The target is 6-carboxy-5,6,7,8-tetrahydropterin synthase from Novosphingobium.

Target sequence: MTKALTGASAILQVAHTGPDGRLHGHTYEVTGWWEGEPCAVEMQARLQSWLEKFDHQSLPPRMSRAEDIGRQCMMALGCTAVDVNRPLERLYARIEP

Starting antibody Fv, with heavy (HC) and light (LC) chains each numbered sequentially: VH: QVQLKQSGPGLVQPGGSLSITCTVSGFSPSYYSDHWVRQSPGKGLEWLGVIYFLGDLDYNTPFTSRLSINKDNSKSQVFFKMNSLQSNDTAIYYCARNGRNNGNLLTYWGQGTLVTVSA VL: DIQMTQSPVILSVSPGERVSFSCRASQSVSIFLHWYQQRTNGSPRLLIKYASTLASGIPSRFSGSGSGTDFTLSINSVESEDIADYYCQQVFDPPLTFGAGTKLELK

All structures and binding effects described here were predicted by computation, and none should be taken as a laboratory result.

The first variant, HC N102W in CDR-H3, left computed binding about where it was. The asparagine had only brushed target M75 and G78, and the tryptophan only brushed target E35 and G78. A large ring gains little unless it has a surface to lie against. The starting design remained the template, the best design so far and the base for the next swap.

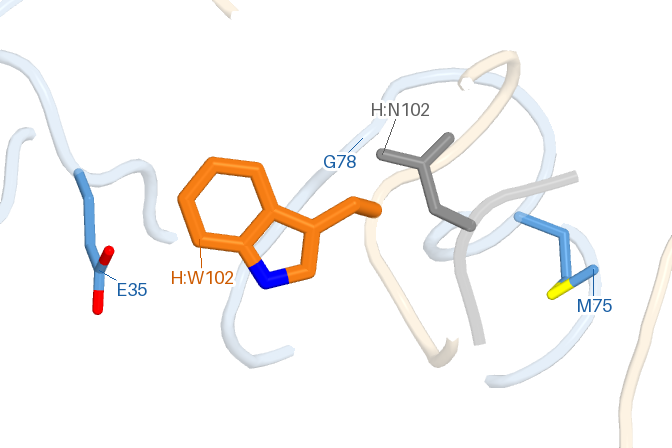
HC N102W near target E35, M75 and G78, with the old side chain gray, the new one orange and target residues blue. Only one of the repeated predictions is pictured each time, with dashes for its possible hydrogen bonds; the text counts only contacts that most of the models share.

HC L54F, in CDR-H2, was computed to be strongly unfavorable. The leucine had packed against target D68 and Q72, whereas the phenylalanine variant could not be placed reliably on the target. The rigid, bulkier ring may not have fitted the space that leucine filled.

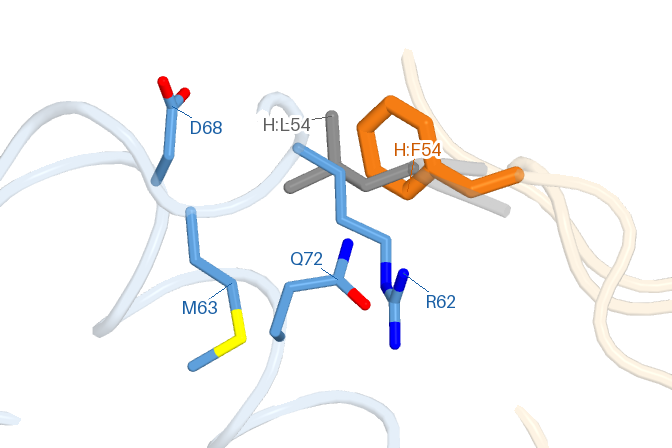
HC L54F with target R62, M63, D68 and Q72.

With HC G103S, computed binding went down sharply. This CDR-H3 glycine had formed a backbone-to-backbone hydrogen bond with target M75, and serine left the binding mode uncertain. Glycine permits close approach and unusual backbone angles, either of which the bond may have required.

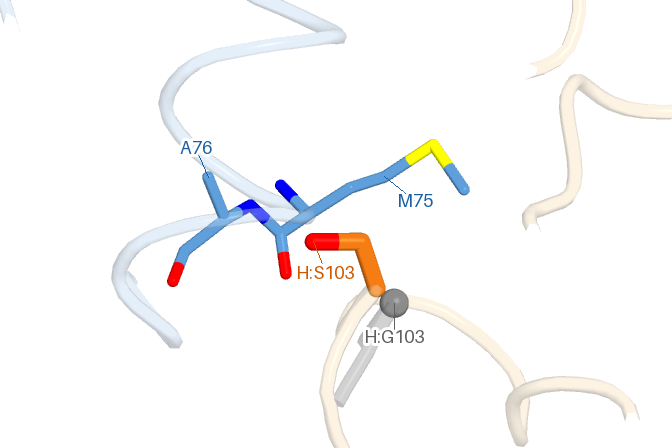
HC G103S laid onto the earlier design's pose, with target M75 and A76.

HC S33R made a much poorer predicted binder. The small CDR-H1 serine had just grazed target M75, and no dependable complex emerged with arginine. There was probably too little room for a long, charged side chain.

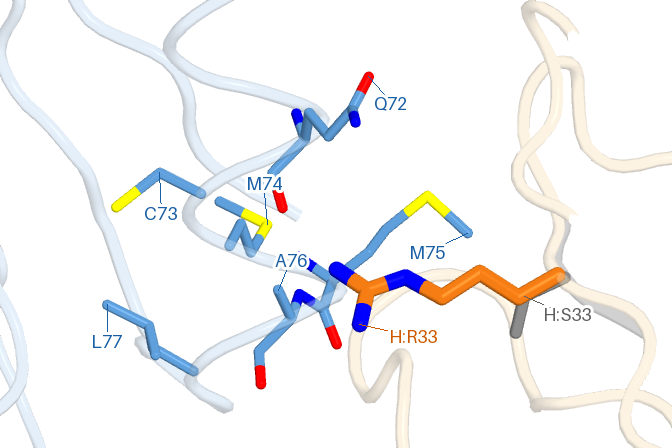
HC S33R laid onto the earlier design's pose, with target Q72 through L77.

Nearby, HC Y31F was predicted to be harmless but no real improvement. Tyrosine had rested against target R71, while phenylalanine made only glancing contact with target M75. The hydroxyl therefore seemed dispensable, but the template kept its tyrosine.

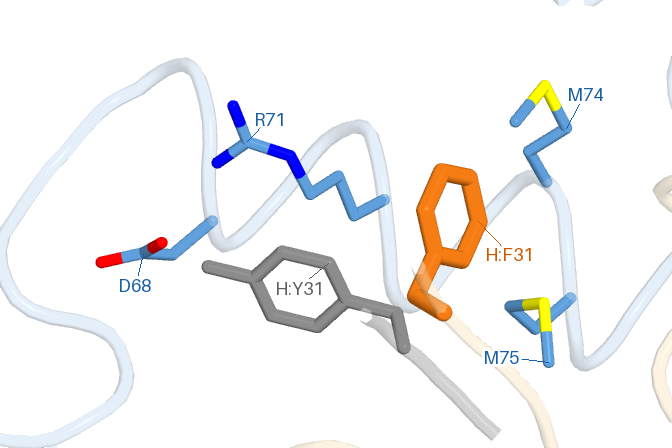
HC Y31F with target D68, R71, M74 and M75.

LC D93W, in CDR-L3, was predicted to be helpful. The aspartate had made no lasting contact, but tryptophan packed against R46 and S49 on a target helix. Its broad ring probably buried surface that the short, charged side chain had left unused, outweighing the loss of packing between HC N101 and target M74. This variant became the template.

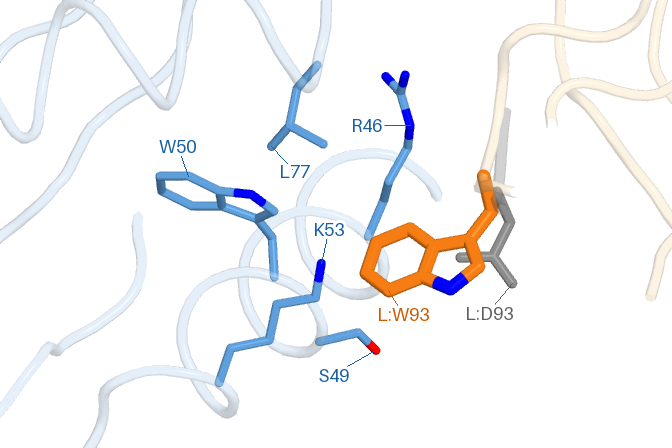
LC D93W with target R46, S49, W50, K53 and L77.

Computed binding fell steeply with LC V91E. The valine, also in CDR-L3, had no persistent target contact in the new template, yet glutamate left the complex poorly defined. Lost contacts did not explain this result. The valine may have supported the shape of the loop, or a charge may have been costly in this spot.

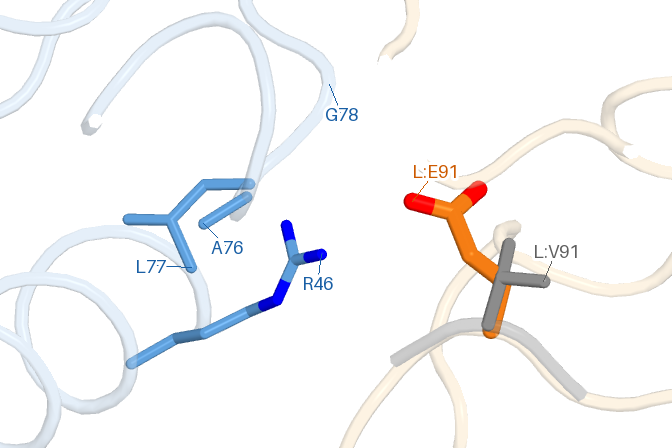
LC V91E laid onto the earlier design's pose, with target R46, A76, L77 and G78.

The next swap, LC F92I, was computed to be highly unfavorable. Phenylalanine had packed on target M43 and R46, with its backbone hydrogen-bonded to R46. Isoleucine kept both interactions with R46 but lost M43. In addition, HC N101 came away from target P97, and LC S28 lost its hydrogen bond to target E42. Hydrophobicity alone was evidently insufficient, and the ring's reach may have helped seat the whole Fv.

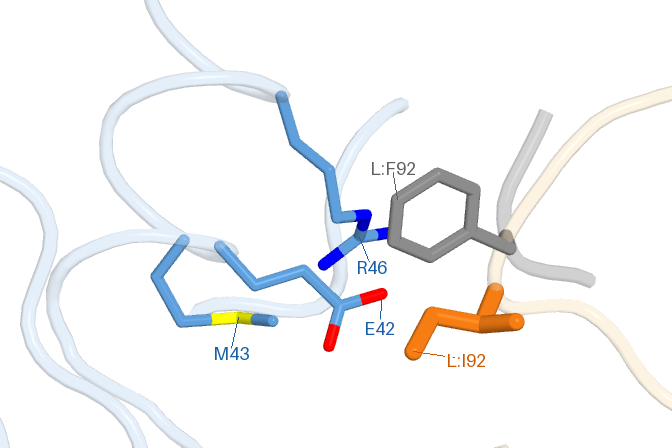
LC F92I with target E42, M43 and R46.

LC F32T, in CDR-L1, was predicted to be very harmful. The phenylalanine had lain against target W34 and M43, a hydrophobic pair well suited to an aromatic ring. With threonine, no convincing placement was found, presumably because a small polar residue could not cover that patch.

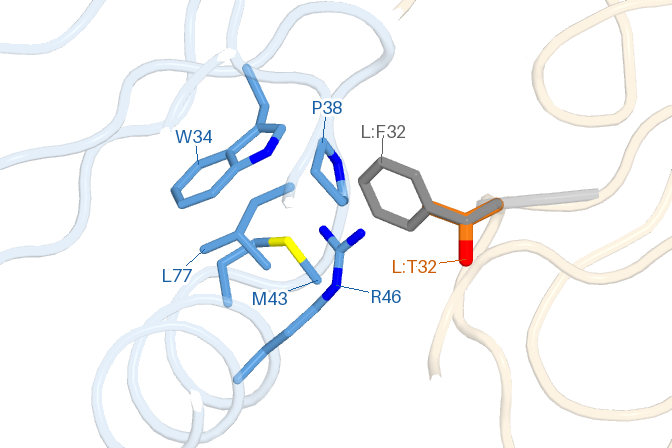
LC F32T laid onto the earlier design's pose, with target W34, P38, M43, R46 and L77.

For HC L54R, computed binding dropped a long way. In the template, leucine packed on target R62, D68 and Q72. Arginine kept the R62 contact and formed a salt bridge with D68, and HC D56 gained a hydrogen bond to target Q72. However, position 54 no longer packed on Q72, and HC Y52 lost target A76. The new polar bonds apparently did not repay the disturbed packing. Together with the phenylalanine result, this suggested a site with little tolerance for anything larger than leucine.

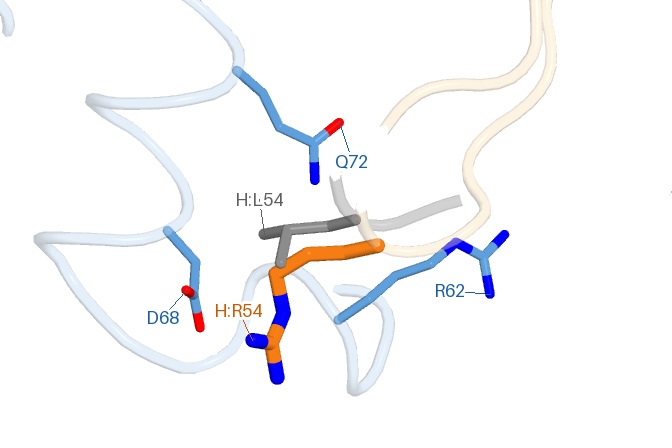
HC L54R with target R62, D68 and Q72.

LC F32E also gave a far poorer predicted binder. The Fv adopted a different pose, in which the glutamate hydrogen-bonded to the backbone of target W50 and the packing on target W34 and M43 was gone. As with threonine, removing the ring seemed to release a hydrophobic anchor.

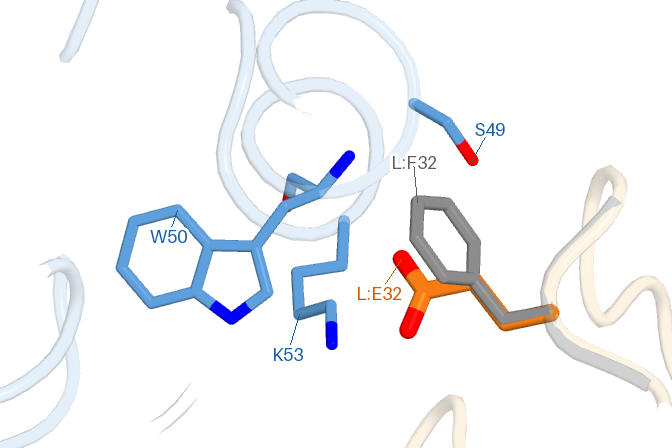
LC F32E with the old binder laid onto the new pose, showing target S49, W50 and K53.

LC V91Y was computed to be unfavorable, though less so than glutamate at this position. Where valine had made no stable contact, tyrosine only skimmed target R46. HC N101 regained target M74, while HC L54 lost target R62. These shifts offered no clear explanation, but both replacements were larger and more polar than valine, so a compact nonpolar residue may have suited the loop best.

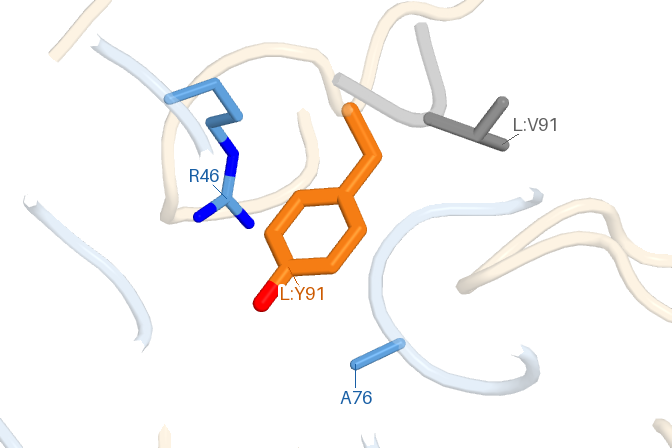
LC V91Y with target R46 and A76.

HC D56G, in CDR-H2, was predicted to do considerable harm. The aspartate had only a marginal contact with target Q72, yet the glycine variant had no well-defined binding mode. So slight a contact hardly accounted for the drop, and extra flexibility in the loop was a possible cause.

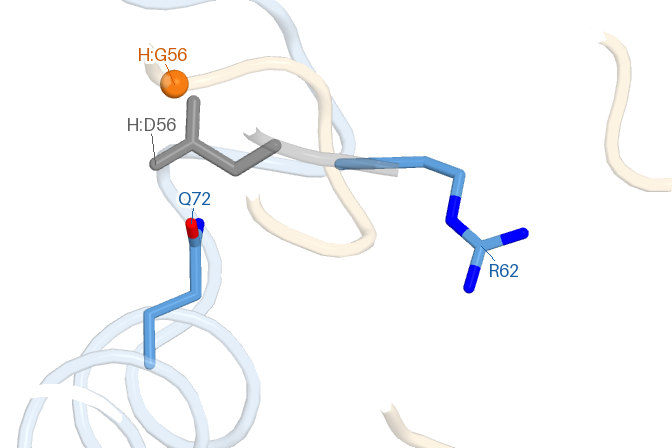
HC D56G with target R62 and Q72.

With HC D56Y, computed binding went up. Tyrosine replaced that marginal contact with packing on target Q57 and Q72. HC Y52 also gained Q72, while HC L54 gave it up. Aromatic rings can lie against the flat amides of glutamines, which plausibly explained the gain. The position thus seemed to need a substantial side chain but not a negative charge. This variant, which also carried LC D93W, became the template.

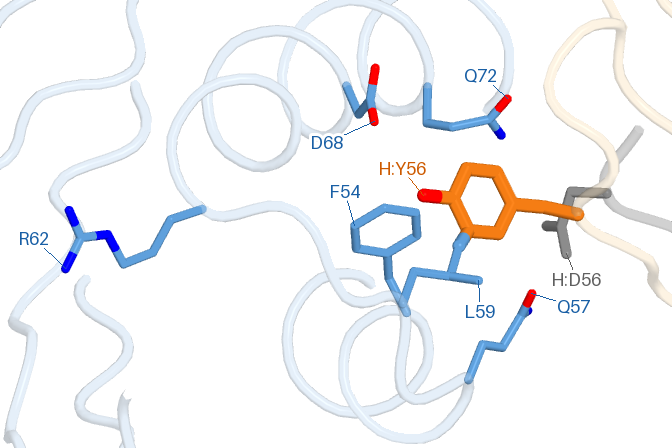
HC D56Y with target F54, Q57, L59, R62, D68 and Q72.

HC Y32M, in CDR-H1, was computed to be about neutral. Tyrosine and methionine each made only light contact with target M75, so the swap changed little at the interface. The template was left as it was.

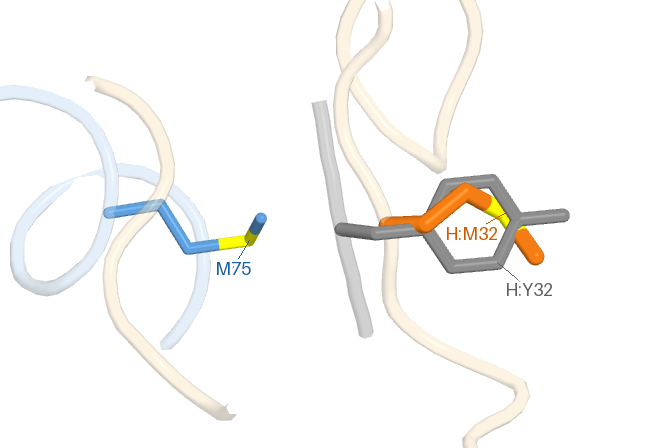
HC Y32M with target M75.

The best design overall combined LC D93W and HC D56Y and was a far better predicted binder than the starting Fv, with a confidently modelled interface.

Final sequence: VH: QVQLKQSGPGLVQPGGSLSITCTVSGFSPSYYSDHWVRQSPGKGLEWLGVIYFLGYLDYNTPFTSRLSINKDNSKSQVFFKMNSLQSNDTAIYYCARNGRNNGNLLTYWGQGTLVTVSA VL: DIQMTQSPVILSVSPGERVSFSCRASQSVSIFLHWYQQRTNGSPRLLIKYASTLASGIPSRFSGSGSGTDFTLSINSVESEDIADYYCQQVFWPPLTFGAGTKLELK

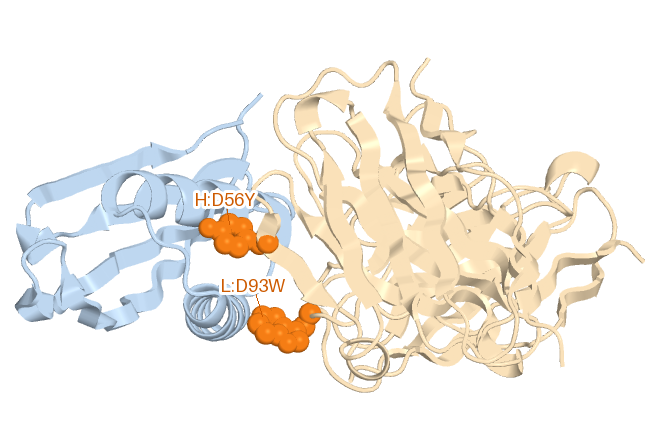
The whole final complex, with the target pale blue, the binder pale orange and the side chains that differ from the start as orange spheres.

On the light chain, the predictions favored aromatic side chains around the target helix running from E42 to W50. In the final model, LC F32 covered target W34, M43 and R46, LC F92 packed on target E42 and R46, and LC W93 lay on target S49 and W50. The backbones of LC V91 and F92 hydrogen-bonded to target R46, with compact valine preferred at 91. LC S28 hydrogen-bonded to target E42, and LC I31 packed on target G36 and P38, though neither was varied.

On the heavy chain, the predictions favored a close fit along target D68 to A76: leucine at HC 54 against D68, tyrosine at HC 56 against Q57 and Q72, glycine at HC 103 for the backbone bond to M75, and small serine at HC 33. Untested positions added support, with HC Y52 on target Q72, M75 and A76, HC N104 bonded to the backbone of A76, and HC D58 in a salt bridge with target K53. HC Y31 packed on and hydrogen-bonded to target R71, but it tolerated the swap tried, as did HC 32 and 102.

The predictions argued against removing the rings at LC 32 and 92, putting glycine at HC 56, or adding bulk or charge at HC 33, HC 54, HC 103 and LC 91, even when a salt bridge resulted. They favored keeping the existing anchors and adding aromatic rings where a little-used position could reach fresh target surface.